A 70-residue helical minibinder against a molybdopterin synthase sulfur carrier subunit

The binder covers a mostly nonpolar face of the target. Exposed aromatic and aliphatic side chains on neighbouring strands form the middle, and the chain's proline-containing tail runs along one side. An arginine stands at the opposite edge, beside a loop whose backbone is open to hydrogen bonding. A good partner therefore has to fill greasy ground in the centre while satisfying charge and backbone polarity around it.

The target is the molybdopterin synthase sulfur carrier subunit from Actinopolyspora, possibly a single domain of it. Proteins of this family carry sulfur on their C-terminal glycine for molybdenum cofactor synthesis. The structures and the outcomes below are all computed, and none has been measured in a laboratory.

Target sequence: MEPERNVPTSRPEHAGGAATDSPERAPSGGVRVLVRYFAGARAAAGTAEENVEVTPAEADSGVTVSDVLRQVLAAHDARLGRVVAACSFLVDGVAVRDESTPVSDGSEVDVLPPFAGG

Starting binder sequence: SPEEEELVREAREQLELLKKAYLRGKREGVEEAKKLVLEILKNQGFEEYAERNPEIRKLVEEFLKFIEKN

A model of the two together, with the target as the first chain:
Amino acid sequence: MEPERNVPTSRPEHAGGAATDSPERAPSGGVRVLVRYFAGARAAAGTAEENVEVTPAEADSGVTVSDVLRQVLAAHDARLGRVVAACSFLVDGVAVRDESTPVSDGSEVDVLPPFAGG
Amino acid sequence: SPEEEELVREAREQLELLKKAYLRGKREGVEEAKKLVLEILKNQGFEEYAERNPEIRKLVEEFLKFIEKN
């Protein structure tokens, strides 16, 4: 019975917010990272995951976990900050020893807090 | 209980992630990979819950056997 598709205001996509021909921005020294939150970090972040665009603290050094966390904390409140301080991390599914670990464009960072916090 | 089911589901999800992390990390060295995932397990604190929750205890025991076997 219905209609369907056709009146998509698809135009805006060209000028609009999805004007993320994003593909090109990542190479400007920054990367796009998928951050996934688990357990108490998920509750504190208010989402199970989000994409974060991150630029390195130092030109030419690449992006590290520390840079990702700085961007995440800037976009969230102190609740997430307190949880993240106790977290462990995976980068692309590999456990990392510290936050200076490099992160590539398209990488995933998993945020693993103490379970249940109690 | 819905709360217990959620805890078990979260534990299973995270332990599966740690198993995969171990397998990937082995490429750089088995001893290092074991240390890192065991440190994460400890930081997560599942041991406290394993004492009270048989399903979580089973998941933790299976994870430890997996790491030891590999």

In the starting model, the binder's first helix laid L7 and E10 against the target's F115, E13 and Q14 against F38, and L17 against F38 and L90. Farther along, R24 reached the backbone of D92. On the second helix, E32 formed a salt bridge with R97, L36 lay on A95 and R97, I40 covered S88 and A95, and N43 hydrogen-bonded to S88 and to the backbone of A86. The backbone of Q44 paired with that of F115, while F46 and Y49 on the third helix added aromatic cover over F115. This design was the first baseline.

The first mutant carried V to W at position 37, on the second helix. V37 made only marginal contact with the target's A95. The mutant was a far poorer predicted binder, and the baseline stayed. The model did not settle on a placement for it, so there are no new contacts to read. The likely problem was size: tryptophan is much larger than valine, and this position had little open target surface to fill.

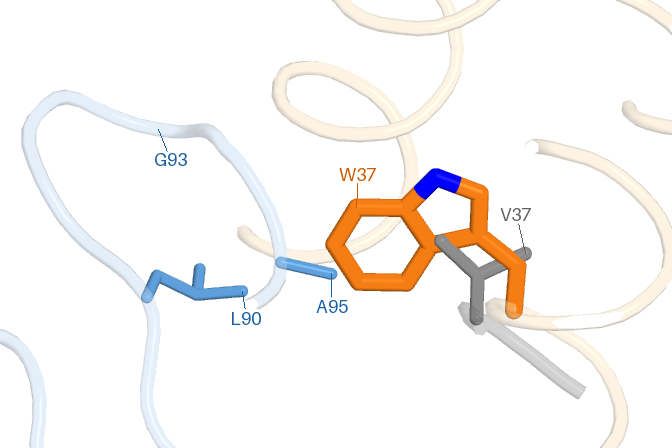
V to W at position 37, with the old side chain in gray, the new one in orange and the target's L90, G93 and A95 in blue. These views use one predicted model apiece and draw its polar contacts as dashes; a bond that most other predictions lack is treated as absent in the text.

Next came L to W at position 17, in the middle of the first helix, where L17 sat against the target's F38 and L90. The modelled interaction became far weaker, and the baseline was kept. Again the predicted placement was unreliable. Both side chains are nonpolar, so bulk is the likelier objection: leucine already filled the space over F38 and L90.

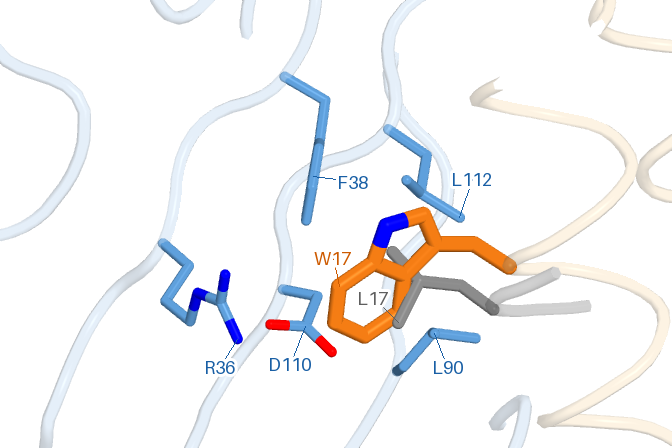
L to W at position 17, shown with the target's R36, F38, L90, D110 and L112.

Another mutant had E to H at position 10, on the first helix. E10 rested against the target's F115. This was a poorer predicted binder, by a plain margin, and the baseline did not change. No dependable arrangement was modelled for H10, so contacts cannot explain the result. One possibility is the loss of glutamate's full negative charge in a neighbourhood that includes the target's R42.

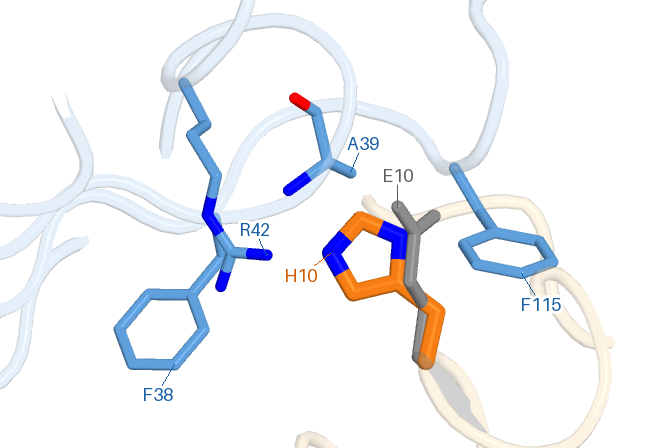
E to H at position 10, laid onto the earlier design's pose, with the target's F38, A39, R42 and F115.

Two edits then arrived together: I to L at position 40 and F to Y at position 46. I40 covered the target's S88 and A95 from the second helix, and F46 lay on F115 from the third. The pair made a much poorer predicted binder and was not carried forward. With no trustworthy pose, the contacts say nothing about which edit did the harm. The hydroxyl that tyrosine brings to a nonpolar contact may have contributed, but the result belongs to the pair.

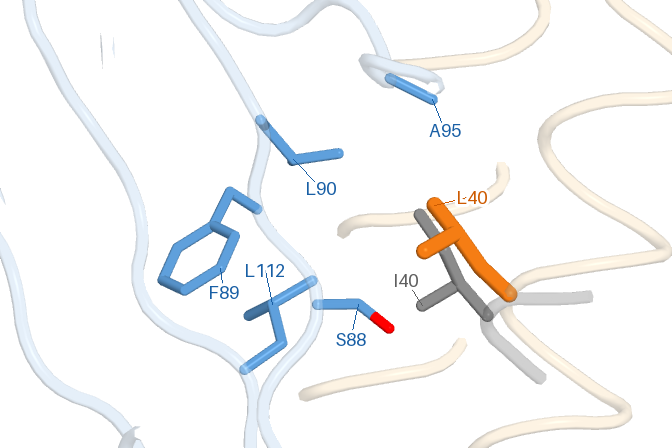
I to L at position 40, shown with the target's S88, F89, L90, A95 and L112.

The following mutant placed Q to R at position 44, near the end of the second helix. Q44's listed contact was a hydrogen bond between its own backbone and that of the target's F115. The modelled interaction weakened greatly, leaving the baseline in place. The binder's position was no longer predicted with confidence. A charged side chain probably suited the nonpolar surroundings of L112, P113 and P114 badly.

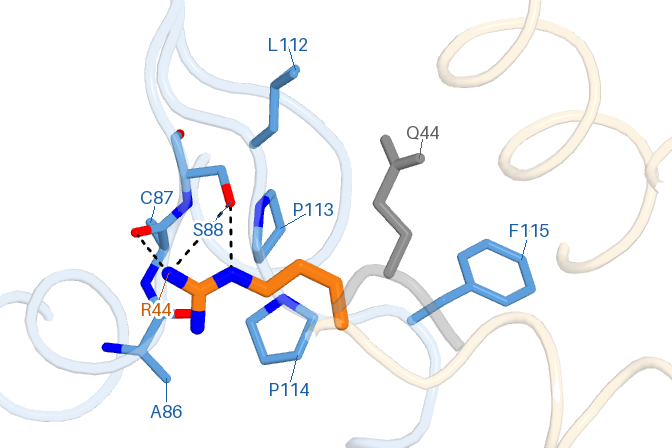
Q to R at position 44, shown with the target's A86, C87, S88, L112, P113, P114 and F115.

In the next mutant, G to Q at position 25 was combined with L to K at position 64. G25, at the end of the first helix, only grazed the target's V94, and L64, on the fourth helix, had no steady target contact. Together they gave a better predicted binder, which became the new baseline. Q25 now lay on V94 and A95, and its side chain hydrogen-bonded to the backbone of A95. K64 still had no steady contact. Q25's new reach is the likelier source of the gain, though the two edits were not separated.

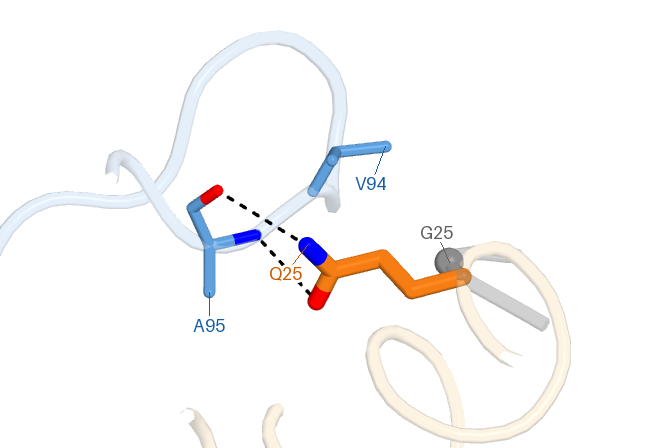
G to Q at position 25, shown with the target's V94 and A95.

On that baseline, L to V at position 36 was paired with I to F at position 40. L36 packed against the target's R97, and I40 against S88. The mutant was a poorer predicted binder, so neither edit was kept. F40 spread over S88, F89, L90, A95 and L112, and Q44's side chain picked up bonds to S88 and the backbone of L112. V36, however, had only slight contact with A95 and R97, and N43 gave up its hydrogen bonds to S88 and the backbone of A86. Those losses may have outweighed the larger nonpolar contact, but the share of each edit is unknown.

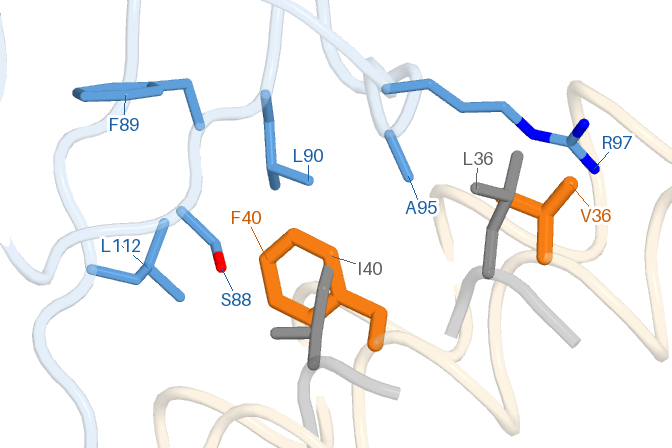
I to F at position 40 and L to V at position 36, shown with the target's S88, F89, L90, A95, R97 and L112.

Position 36 was also changed alone, from L to W. The baseline L36 lay on the target's R97. The modelled interaction grew weaker, and the edit was dropped. W36 still packed on R97, and R24 gained a hydrogen bond to the backbone of D92, so the contacts do not account for the decline. Tryptophan's extra bulk may have fitted this edge poorly.

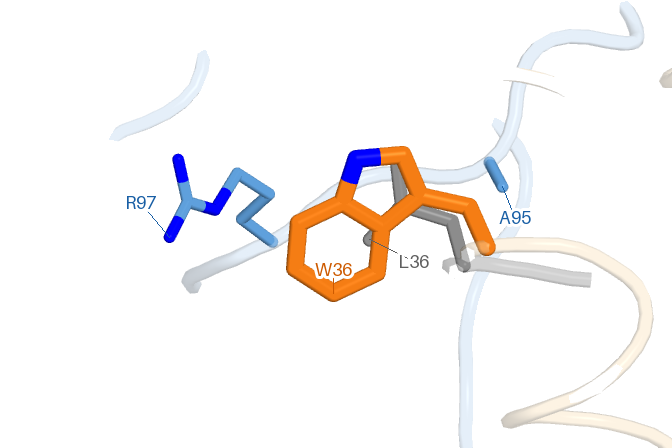
L to W at position 36, shown with the target's A95 and R97.

At position 44, another mutant changed Q to L. In the baseline, Q44 was held by the backbone pairing with the target's F115. This was a far better predicted binder, and L44 entered the baseline. The backbone hydrogen bond remained, while the new side chain covered L112, P113 and P114. Q14's side chain also gained a hydrogen bond to the backbone of P113. The likely reason is simple: leucine is nonpolar, as is the patch it covered.

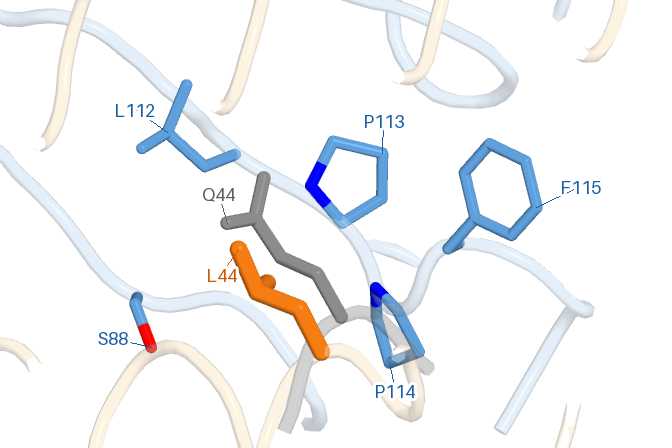
Q to L at position 44, shown with the target's S88, L112, P113, P114 and F115.

The next edit was Q to K at position 25. Q25 touched the target's V94 and A95 and hydrogen-bonded to the backbone of A95. The result was a much poorer predicted binder, and Q25 stayed in the baseline. K25 kept its contact with V94 but not the hydrogen bond. A21 moved into contact with L90, V94 and A95, while L44 let go of P114. The missing hydrogen bond probably mattered, and A21's added contacts did not make up for it.

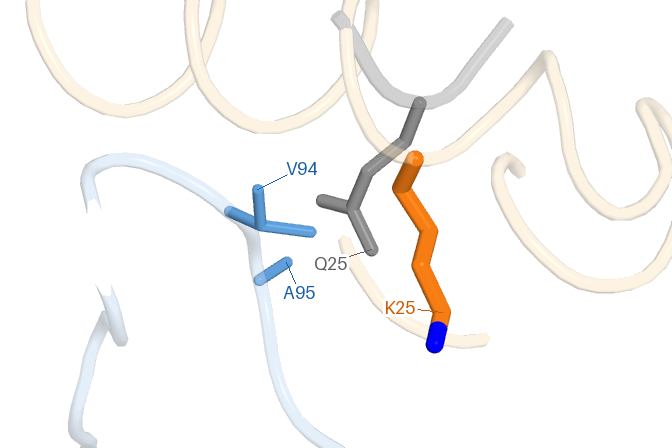
Q to K at position 25, shown with the target's V94 and A95.

Position 36 came up again, now as L to D. L36 packed on the target's A95 and on the side chain of R97. The mutant was a better predicted binder, and D36 joined the baseline. Aspartate stayed against R97 and formed a salt bridge with it. Opposite charges offer a ready explanation: an acid can pair with arginine in a way that leucine cannot.

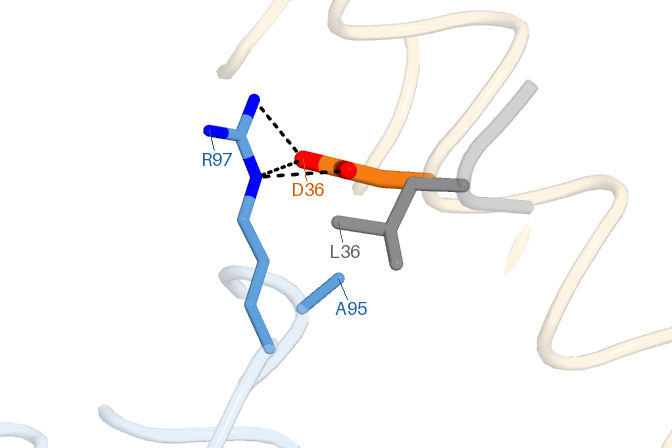
L to D at position 36, shown with the target's A95 and R97.

A to M at position 11 followed, on the first helix, where A11 touched the target's F115. The modelled interaction was essentially unchanged, and the baseline was retained. M11 still packed on F115. Around it, E10 gained a salt bridge with R42 and contact with F115, and Q14 reached L112 but gave up its bond to the backbone of P113. These gains and losses may have roughly cancelled.

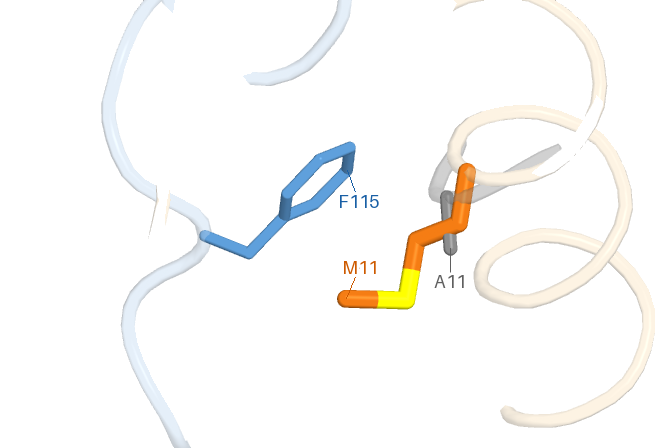
A to M at position 11, shown with the target's F115.

A further mutant had F to L at position 46. F46 lay over the target's F115 from the third helix. Predicted binding held level, so the baseline remained as it was. L46 kept the F115 contact, and E10 gained a salt bridge with R42. Against that, Q14 lost its bond to the backbone of P113, and L44 drew off P113 and P114. Leucine is also nonpolar, which probably let it stand in for phenylalanine here.

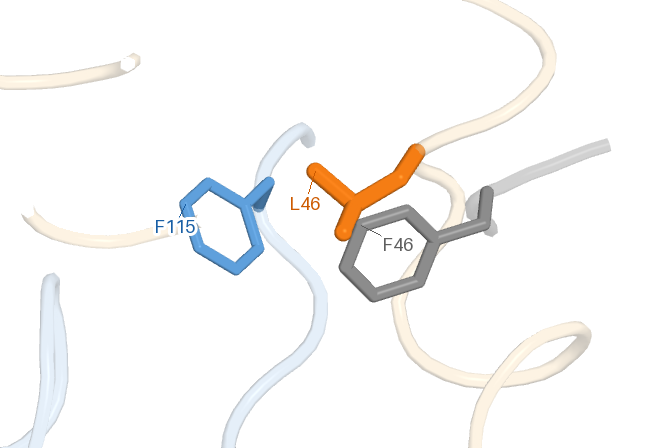
F to L at position 46, shown with the target's F115.

Two edits were then made at once: L to F at position 44 and Y to A at position 49. L44 covered the target's L112, P113 and P114, while Y49 packed on F115 and hydrogen-bonded through its side chain to the backbone of A116. The double mutant was a far poorer predicted binder and was set aside. F44 touched S88 and L112 but neither proline, and A49 kept only the F115 contact. Hydrogen bonds from Q14 and N43 also disappeared. Alanine has no hydroxyl with which to replace tyrosine's bond, but the pair cannot be divided into separate effects.

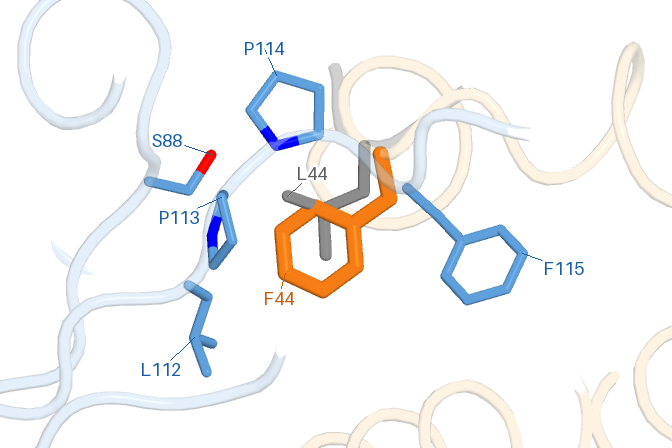
L to F at position 44, shown with the target's S88, L112, P113, P114 and F115.

The next mutant changed A to E at position 21, on the first helix. A21 had no more than a light touch on the target's G93. The modelled interaction became far weaker, and A21 was kept. No firm placement was predicted, so the contacts offer no account. A larger, negatively charged side chain was probably unwelcome in a spot occupied by small alanine, with the target's D92 nearby.

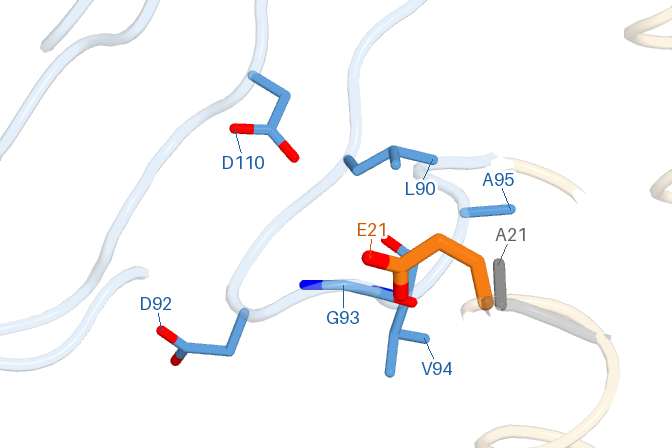
A to E at position 21, laid onto the earlier design's pose, with the target's L90, D92, G93, V94, A95 and D110.

L to Y at position 44 was then examined alone. L44 packed on the target's L112, P113 and P114, with its backbone bonded to that of F115. This mutant was a much poorer predicted binder, and L44 stayed. The backbone bond survived, but Y44 touched only L112 within that patch, and Q14 lost its bond to the backbone of P113. Tyrosine's larger, partly polar ring probably suited the proline surface less well than leucine.

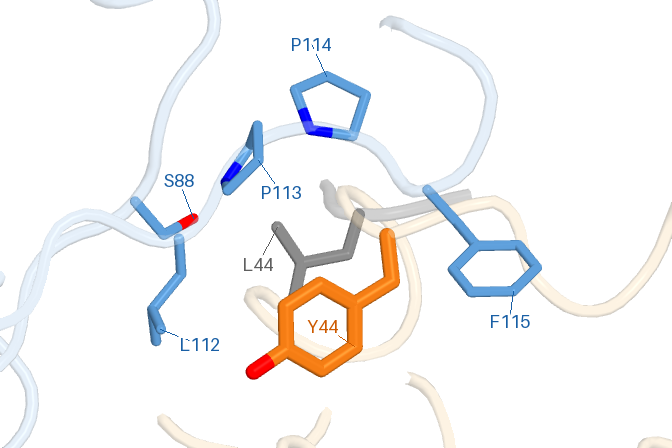
L to Y at position 44, shown with the target's S88, L112, P113, P114 and F115.

Another edit at position 25 was Q to E. Q25 packed on the target's V94 and hydrogen-bonded to the backbone of A95. The mutant was a poorer predicted binder, so the baseline kept glutamine. E25 showed the same two contacts, which therefore do not explain the drop. The added negative charge is the plainest suspect.

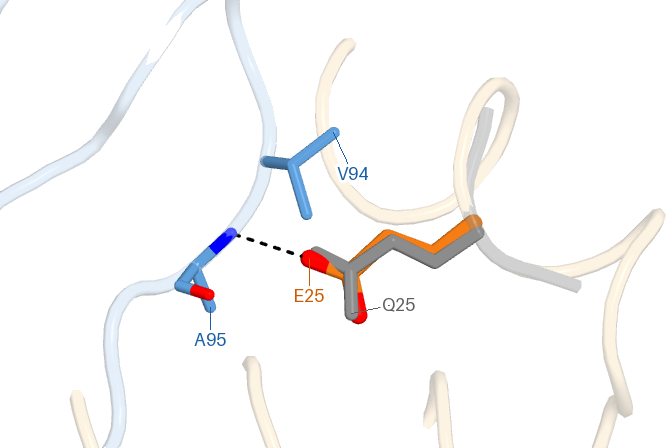
Q to E at position 25, shown with the target's V94 and A95.

The same residue was also changed from Q to W. The starting contacts were again V94 and the backbone of A95 on the target. Predicted binding fell sharply, and the edit was rejected. The model gave no dependable pose for W25. Tryptophan is much bulkier than glutamine and less able to replace its polar contact, a likely but unconfirmed reason.

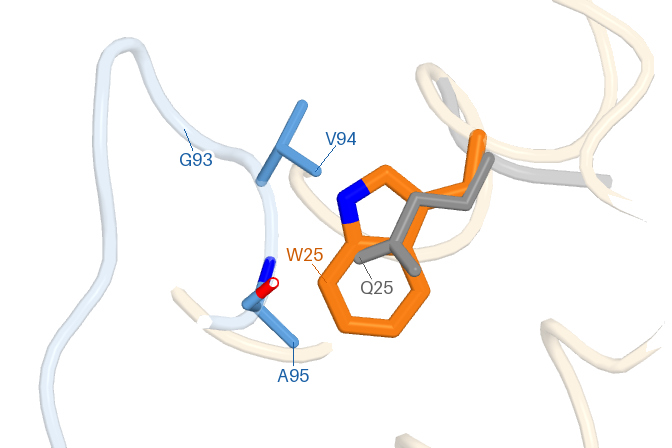
Q to W at position 25, laid onto the earlier design's pose, with the target's G93, V94 and A95.

The last mutant joined E to K at position 10 with L to Y at position 44. E10 packed on the target's A39, and L44 covered L112, P113 and P114 while its backbone paired with F115. The combination was a far poorer predicted binder, and the baseline stood. K10 moved onto F115, A21 touched L90, and Y44 kept L112 and the backbone bond but not the prolines. Y44 alone had already brought a large decline, so this result cannot show what K10 added.

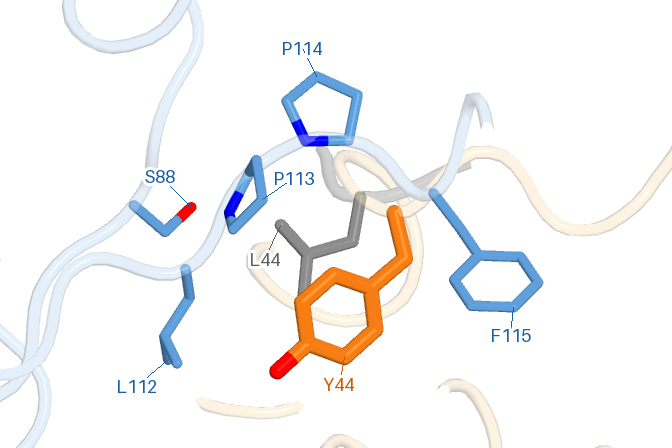
L to Y at position 44, shown with the target's S88, L112, P113, P114 and F115.

The overall best was therefore the baseline carrying Q25, D36, L44 and K64, a far better predicted binder than the starting design.

Final binder sequence: SPEEEELVREAREQLELLKKAYLRQKREGVEEAKKDVLEILKNLGFEEYAERNPEIRKLVEEFKKFIEKN

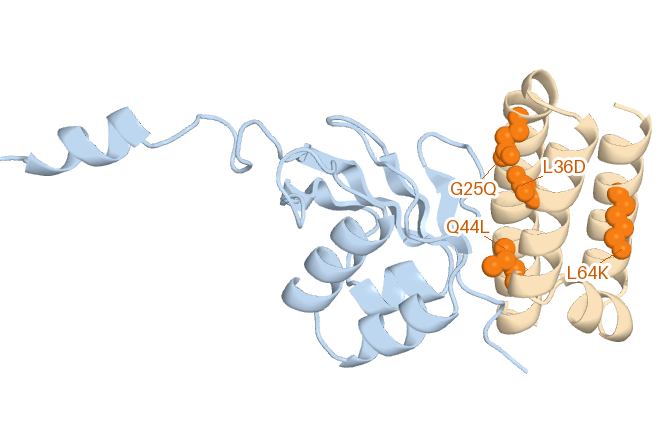
The whole final complex, with the target in pale blue, the binder in pale orange and the side chains that differ from the start as orange spheres.

The predictions favor a binder that matches each part of this surface separately. Over the target's L112, P113 and P114, position 44 called for a compact nonpolar side chain. Leucine did far better than glutamine, arginine and tyrosine, and phenylalanine also failed when paired with the loss of Y49. At R97, position 36 favored an acid: aspartate beat leucine, while tryptophan did worse than leucine. Beside V94 and A95, position 25 favored a neutral polar side chain able to hydrogen-bond to the A95 backbone. Glutamine held up against lysine, glutamate and tryptophan there, although its original gain over glycine came alongside K64.

F115 wants nonpolar cover. F46 can apparently give way to leucine, and A11 to methionine, with little change. Y49 is worth keeping for its added bond to the A116 backbone, though its removal was never tested alone. L17 over F38 should not grow to tryptophan, and A21 and V37 should likewise stay small. Glutamate is the safer choice at position 10, since histidine did worse; lysine there remains unresolved. I40 and N43 make useful contacts around S88, but the edits at position 40 always came with others, so advice to keep isoleucine is cautious. Above all, the predictions favor avoiding extra bulk where the fit is already close, and avoiding charge that has no clear partner on the target.